Designing an antibody Fv against a Pseudoxanthomonas cupin protein

The target is a cupin domain-containing protein from an unclassified Pseudoxanthomonas, possibly just one domain of it: MHRNVFLAAGALAIAVSVSSSAQDLVKTAGSGAKVILENDQVRVIELTVAPGKSTGTHTHGDHIIYFLTPGEALLTGPGKKPERRNIPQGHIEWASPVTHDTVNAGSAETRTLIIELKKPES

The starting binder has heavy (HC) and light (LC) variable domains: VH: EVKLEESGGGLVQPGGSMKLSCVASGITVSDALSSWVRQSPEKGLEWVAEIDKKSRNSATHYAASVKGRFTISRDDSKSSVYLQMNNLRPEDTGIYYCTTVLDSSRPGEYWGQGTSLTVSS VL: DIVLTQSPASLAVSLGQRATISCRASESVDVLGVDFLNWFQQRPGQPPKLLIYAASNLNSGVPARFSGSGSGTDFSLNIHPMEEDDTAMYFCQQVVTDITTFGGGTKLEIK

Co-folded model of the target and the binder:
């Protein structure tokens, strides 16, 4: 039989990792989280949170947070009392691994970039 | 790793004074909310006092049962939290735990093993 | 001060079954939809250990057989399946105000 392997796709199999964790930010924030870049080293999420809404409890590894808008956050965490924090537009910070939920305590929608690091150095 | 170690408990007569110490290692104590919680068979767990992190002006709060008699303080250079207890009464008897709550870069809630205080004639 | 009332005061549960402990607050512990209500376990001879914070979040290292639920003033801690190491005192705590309070505790035993 000469039925050729025209079905043989020469395409490289590109493994795209998909988070399935219930504590993952994309899952917990739902439509408010949009993955805008992902490769083997980083995942970049644009996070949008309406007033009075939250991201849901989620876990990060090491990451950078960049604030596209000003905002006021209600911070939560193990044993924490209520704490509100005002954050200016353009603020950037490094954050270590954490499990938390954050509530938009302000009157306006907030937008942030979450830049998650996937790999330690070799 | 975070470790909290209390000391300074013992036996004291009513009306006496005692100072408890809590040495914190593995954290910057000025970045934590620190508290004393006591426990007795009759009253269970009872929060006594707190001192907030430095960025919140080290604000203090006290349970009504100890306000005016107890003073919480912190010495950042010694990584220590203290509870000065004056005019002690039998109902102050119990195990005193030091606790800390961290946020931001290293969230967590921690307890020491406790130090025993007995106020008795 | 916010008074926390736990029930029952004592509970015996067979291995593998469900234990449910209730905590009722005299005032709401909610801020912007977050309930500042924690659950602690205290095994004999040990300090209290945080199990659950903000009503329903498992603290790091706590097994998934522990869960918390409720909102506002009414809260529950569930343990399923019950294991031998779960014999302990359990306390709820509110941290919503400057004055922290604990529930009176619930003694949980194997039946």
């Amino acid at each position: 039989m000469h039925r050729n392997v025209f079905l043989a796709a020469g395409a490289l199999a590109i493994a795209v990792s998909v988070s399935s964790s219930a504590q993952d930010l994309v899952k917990t924030a739902g439509s408010g989280a949009k993955v805008i870049l992902e490769n083997d080293q980083v995942r970049v999420i644009e996070l949008t949170v309406a007033p009075g809404k939250s991201t849901g409890t989620h876990t990060h590894g090491d990451h950078i947070i960049y604030f596209l808008t000003p905002g006021e956050a209600l911070l939560t965490g193990p044993g924490k009392k209520p704490e509100r924090r005002n954050i200016p537009q353009g603020h950037i910070e490094w954050a270590s691994p954490v499990t938390h939920d954050t509530v938009n305590a302000g009157s306006a929608e907030t937008r942030t970039l979450i830049i998650e690091l996937k790999k330690p150095e070799s | 790793e975070v470790k909290l170690e209390e000391s300074g408990g013992g036996l004291v007569q009513p009306g006496g004074s005692m100072k408890l110490s809590c040495v914190a290692s593995g954290i910057t104590v000025s970045d934590a909310l620190s508290s004393w919680v006591r426990q007795s068979p009759e009253k269970g767990l009872e929060w006594v006092a707190e001192i907030d992190k430095k960025s919140r002006n080290s604000a203090t709060h006290y349970a009504a049962s100890v306000k005016g008699r107890f003073t919480i303080s912190r010495d950042d250079s010694k990584s220590s939290v203290y509870l000065q207890m004056n005019n002690l009464r039998p109902e102050d008897t119990g195990i005193y735990y030091c606790t800390t709550v961290l946020d931001s870069s290293r969230p967590g809630e921690y307890w020491g093993q406790g130090t025993s205080l007995t106020v008795s004639s | 001060d916010i008074v926390l009332t736990q029930s029952p005061a004592s509970l015996a549960v067979s291995l593998g079954q469900r234990a449910t402990i209730s905590c009722r607050a005299s005032e709401s512990v909610d801020v912007l939809g977050v309930d500042f209500l924690n659950w602690f376990q205290q095994r004999p001879g040990q300090p209290p250990k945080l199990l659950i914070y903000a009503a329903s979040n498992l603290n790091s290292g706590v097994p998934a057989r522990f869960s918390g639920s409720g909102s506002g003033t009414d809260f529950s801690l569930n343990i399923h399946p019950m294991e031998e190491d779960d014999t302990a005192m359990y306390f709820c705590q509110q941290v919503v105000t400057d004055i922290t309070t604990f529930g009176g505790g619930t003694k949980l035993e194997i039946k």

Numbering is sequential along each chain, and residues without HC or LC are the target's. Every structure and verdict here reflects a computer model's reading of the interface, not an experiment.

The site centers on a target loop running from Gly77 to Pro82, flanked by strands carrying Leu74, Thr76 and Glu83. The HC pairs charges with Lys80, Lys81 and Glu83, while the LC covers Pro78 and a nonpolar patch of Leu74, Val103 and Ala105. Each trial mutates the template, meaning the best design so far.

Trial 1. HC Glu50Tyr with LC Leu32Met is strongly disfavored by the calculation. No reliable binding pose emerges, so we can only reason from the template. There, HC Glu50 forms a salt bridge with Lys81, which neutral tyrosine cannot reproduce, and LC Leu32 rests on Leu74, Val103 and Ala105. Either mutation could be responsible.

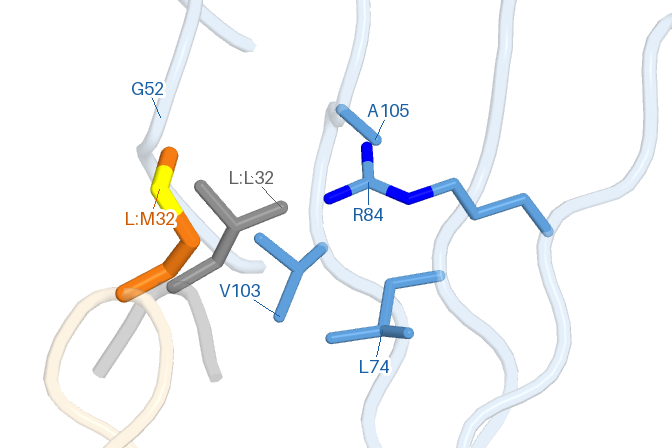
LC Leu32Met on the template's pose near target Leu74, Val103 and Ala105, with the old side chain gray, the new one orange and target residues blue. Throughout, dashed lines are the polar contacts of just the one model drawn; only those that persist from model to model count as bonds in the text.

Trial 2. LC Phe36Asp is predicted to be severely damaging, again leaving no dependable pose. The original ring lies against Leu74, Lys80, Lys81 and Pro82. Nearby lysines might seem to invite an acid, but burying a carboxylate beside leucine and proline probably costs too much lost hydration.

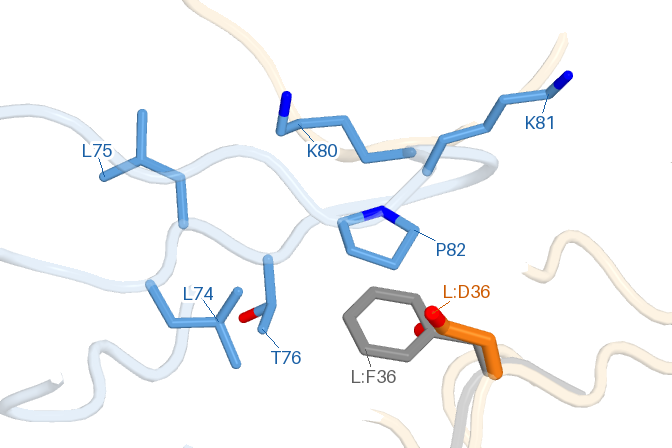
LC Phe36Asp on the template's pose, beside target Leu74, Lys80, Lys81 and Pro82.

Trial 3. HC Glu50Met with LC Phe36Tyr/Asn38Arg/Val95Leu is expected to be a much weaker binder, and its placement is uncertain. The Lys81 salt bridge is sacrificed again. LC positions 36 and 95, both against that lysine, grow larger, and LC Asn38, which grazes Gly79, becomes long and positive. Lost charge pairing and crowding are both plausible causes.

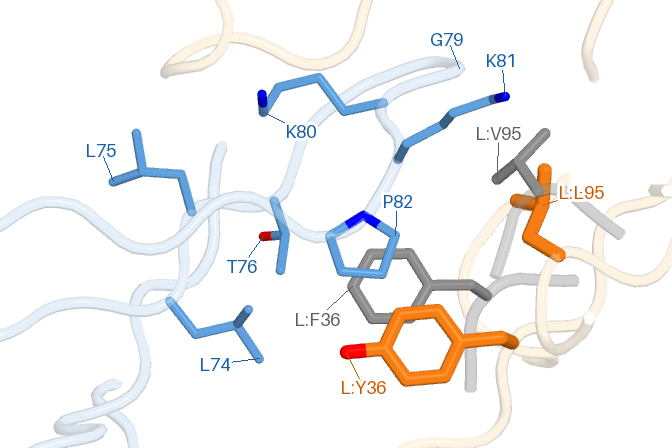
LC Phe36Tyr/Val95Leu on the template's pose, near target Leu74, Lys81 and Pro82.

Trial 4. The calculation heavily disfavors HC Gly108Gln with LC Leu32Val/Asn59Asp/Asp98Ser and settles on no convincing pose. HC Gly108 and LC Asn59 only brush Pro78 in the template. LC Asp98 hydrogen-bonds to Lys81 through its backbone, which serine could also do. Valine may be too short for the patch LC Leu32 covers, though no mutation is isolated.

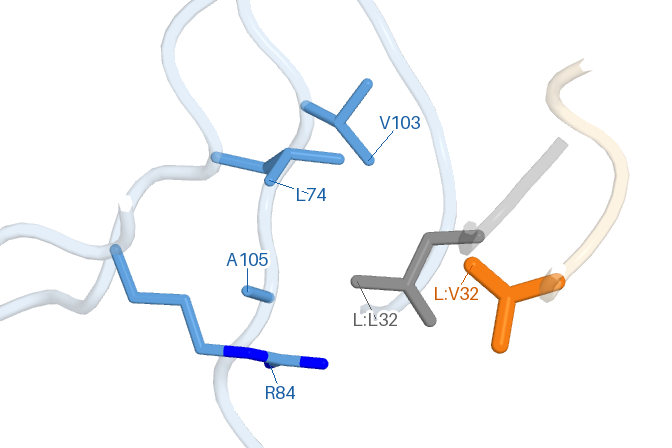
LC Leu32Val on the template's pose, facing target Leu74, Val103 and Ala105.

Trial 5. For HC Val101Ala/Ser105Ala with LC Phe36Leu/Tyr53Trp, the prediction is serious damage, with no trustworthy complex. Alanine trims HC Val101, which sits on Gly79 and Lys80, while HC Ser105 has no lasting contact to lose. The LC mutations shrink the side chain over Pro82 and enlarge the one over Gly77 and Pro78. We cannot apportion the blame.

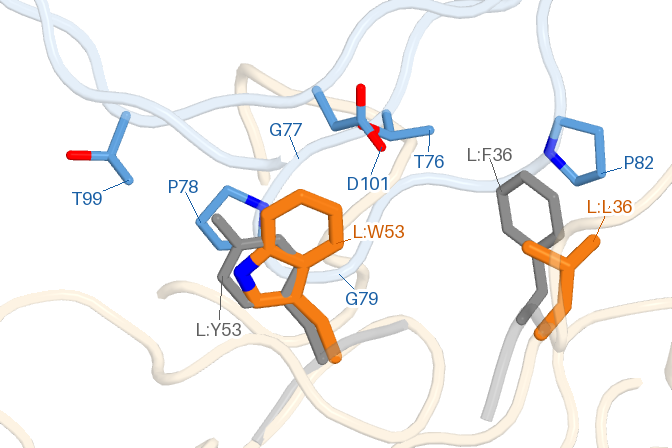
LC Phe36Leu/Tyr53Trp on the template's pose, around target Gly77, Pro78 and Pro82.

Trial 6. HC Pro107Trp with LC Tyr53Ser is also expected to bind far more weakly, and the model cannot place it with confidence. Serine removes the framework ring covering Gly77 and Pro78, a likely loss. Tryptophan adds considerable bulk where HC Pro107 makes no consistent contact, which may also hurt.

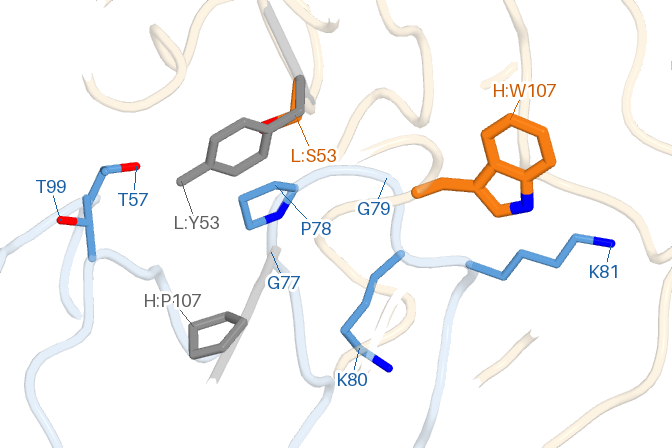
HC Pro107Trp and LC Tyr53Ser on the template's pose, near target Gly77, Pro78 and Thr99.

Trial 7. HC Pro107Val is predicted to be tolerated, with essentially no change. Valine just reaches Pro78, apparently too lightly to matter. Proline thus seems dispensable here, but the starting design remains the template.

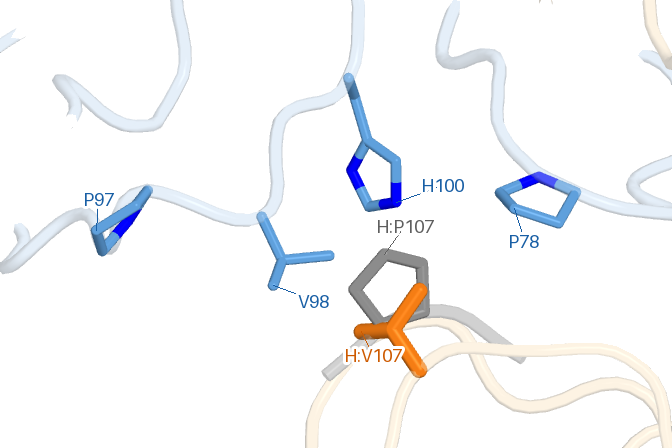
HC Pro107Val near target Pro78, Pro97 and Val98.

Trial 8. LC Val31Asp/Tyr53Trp is favored by the calculation. Aspartate keeps valine's contact with Leu74 and adds a salt bridge to Arg84. Tryptophan still covers Gly77 and Pro78, and its broader ring extends to Thr57, Thr76 and His100. Meanwhile LC Phe36 trades Lys80 for Thr76. Both mutations plausibly help, and the tryptophan's presence in trial 5 suggests that context matters. This becomes the template.

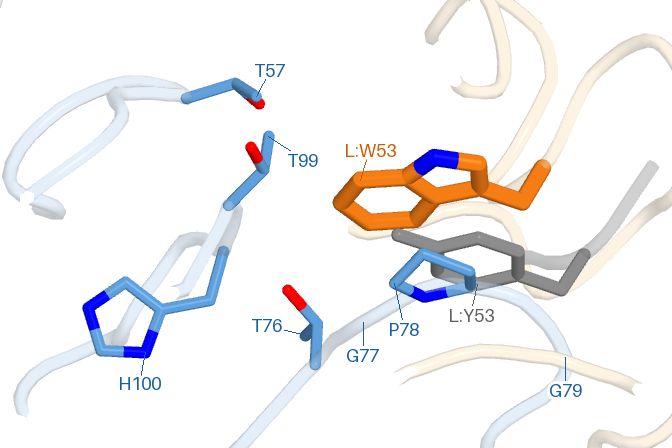
LC Tyr53Trp with target Thr57, Thr76, Gly77, Pro78 and His100.

Trial 9. HC Arg106Pro/Pro107Lys with LC Asp31Leu/Trp53Tyr is expected to be a weaker binder. Leucine settles on Pro82 and gives up Leu74 and the Arg84 salt bridge. Tyrosine retreats to Gly77 and Pro78, LC Leu32 loses Val103, and the new HC residues merely skim Pro78. Undoing the previous gains probably explains the decline, and the template stands.

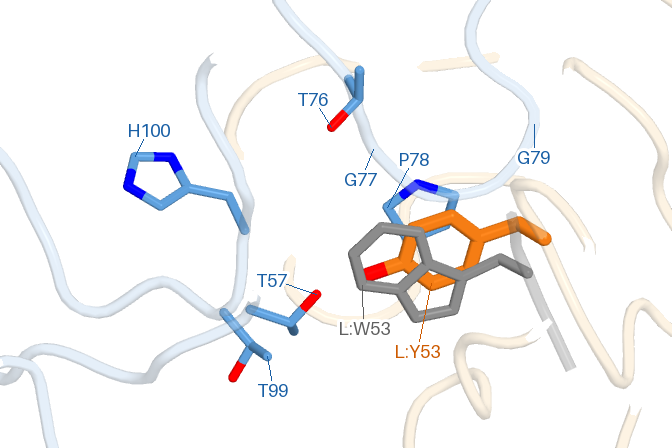
LC Trp53Tyr with target Thr57, Thr76, Gly77, Pro78 and His100.

Trial 10. The calculation disfavors LC Asp31Tyr/Val95Tyr. The first tyrosine lies on Leu74, Pro82 and Arg84, and the second spreads from Lys81 to Gly79 and Lys80. Yet the Arg84 salt bridge is gone, and LC Leu32 comes off Val103 and Ala105. Extra aromatic surface apparently fails to repay those losses, so neither mutation is kept.

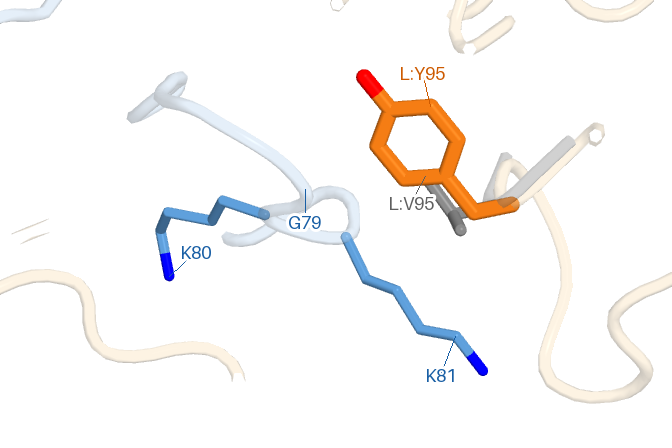
LC Val95Tyr beside target Gly79, Lys80 and Lys81.

Trial 11. HC Ser105Pro is predicted to be advantageous. Serine grazes Ser96, and proline grazes Pro97 as well, while nearby HC Pro107 now rests on Val98. With so little direct contact, the benefit may come from proline restricting the backbone of CDR-H3, the third HC binding loop, in a useful shape. The mutation joins the template.

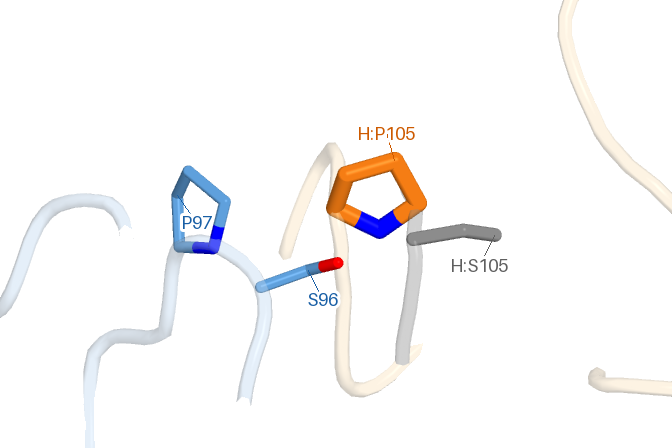
HC Ser105Pro next to target Ser96 and Pro97.

Trial 12. HC Asp31Thr/Leu33Glu with LC Phe36Val/Asn59Gln is expected to be a stronger binder. HC position 31 stays clear of the target, while HC 33 and LC 59 remain marginal to Lys81 and Pro78, respectively. Valine keeps Pro82 but relinquishes Leu74, Thr76 and Lys81, and LC Trp53 also leaves Thr76. In exchange, HC Arg56 gains a salt bridge with Glu83, HC Pro107 meets Pro78, and LC Asp31 meets Pro82. Perhaps the smaller side chain lets the Fv reseat, but no single mutation can take credit. All are carried forward.

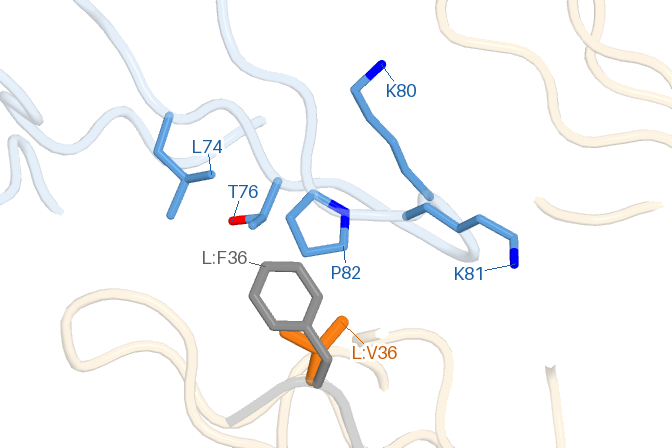
LC Phe36Val among target Leu74, Thr76, Lys81 and Pro82.

Trial 13. HC Val101Thr/Ser104Phe with LC Val36Pro/Asn57Asp is predicted to be highly damaging. Threonine holds Gly79 but loses Lys80. Phenylalanine lies against Thr59 and Pro97, forfeiting serine's contact with Ser96 and its hydrogen bond to the Pro97 backbone. LC Pro36 retains Pro82, but LC Asp57 drops asparagine's hydrogen bond to Thr57, and HC Lys53 loses its salt bridge with Glu83. The lost polar pairings are likely contributors, and the template is unchanged.

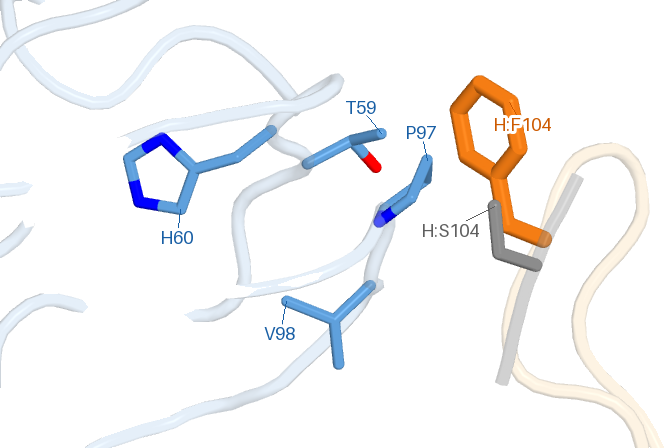
HC Ser104Phe near target Thr59, His60 and Pro97, with the old binder laid onto the new pose.

Trial 14. HC Gly108Arg with LC Val34Leu/Val96Leu/Ile99Val is sharply disfavored by the calculation. LC Leu34 extends from Thr76 to Leu74 and Val103. HC 108 and LC 96 still only skirt Pro78 and Pro82, respectively, while LC 99 loses its faint touch on Lys81. LC Trp53 regains Thr76 and LC Asp31 leaves Pro82. These modest shifts do not explain so large a drop.

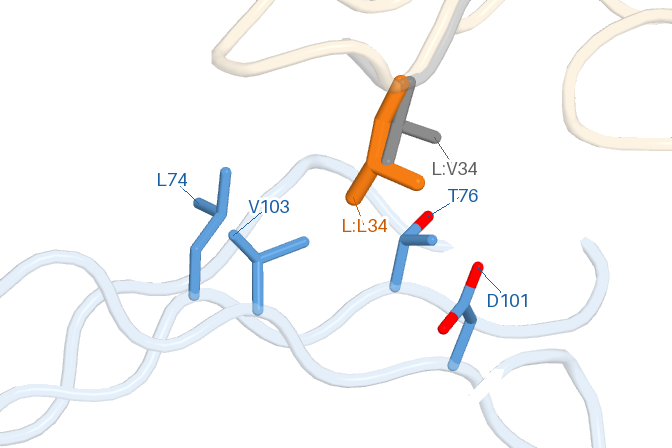
LC Val34Leu with target Leu74, Thr76 and Val103.

The best design is therefore that of trial 12, carrying HC Asp31Thr/Leu33Glu/Ser105Pro and LC Val31Asp/Phe36Val/Tyr53Trp/Asn59Gln. It is expected to be a much stronger binder than the start, and its interface is modelled with confidence.

Its sequence is: VH: EVKLEESGGGLVQPGGSMKLSCVASGITVSTAESSWVRQSPEKGLEWVAEIDKKSRNSATHYAASVKGRFTISRDDSKSSVYLQMNNLRPEDTGIYYCTTVLDSPRPGEYWGQGTSLTVSS VL: DIVLTQSPASLAVSLGQRATISCRASESVDDLGVDVLNWFQQRPGQPPKLLIWAASNLQSGVPARFSGSGSGTDFSLNIHPMEEDDTAMYFCQQVVTDITTFGGGTKLEIK

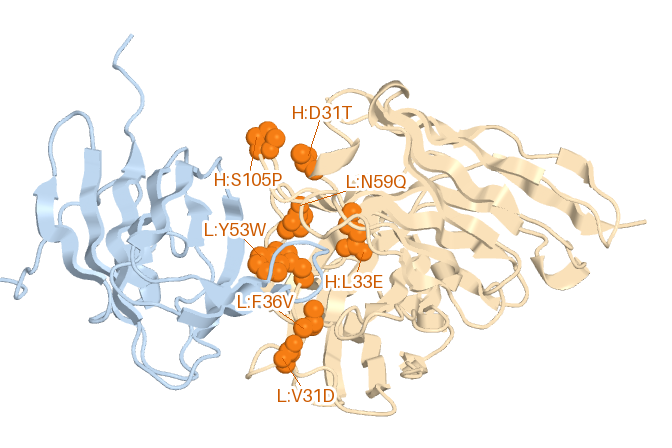
The final complex, with the target pale blue, the binder pale orange and side chains that differ from the start as orange spheres.

So what does this target want? The predictions favor complementary charges: HC Glu50 for Lys81, HC Asp103 for Lys80, HC Lys53 and HC Arg56 for Glu83, and LC Asp31 for Arg84. They favor leucine at LC 32 over the Leu74 patch, tryptophan at LC 53 over Gly77 and Pro78, and compact nonpolar side chains at HC 101 and LC 34, 36 and 95. Proline suits HC 105. The best model also keeps hydrogen bonds from HC Ser104 to Pro97, from LC Asn57 to Thr57, and from the backbone of LC 97 and 98 to Lys81.

The predictions argue against an acid at LC 36, against trading salt bridges or hydrogen bonds for bulk, and against assuming that more contact is better. Only the preferences for proline at HC 105 and against aspartate at LC 36 come from single mutations. The rest are inferred from combined changes and modelled contacts.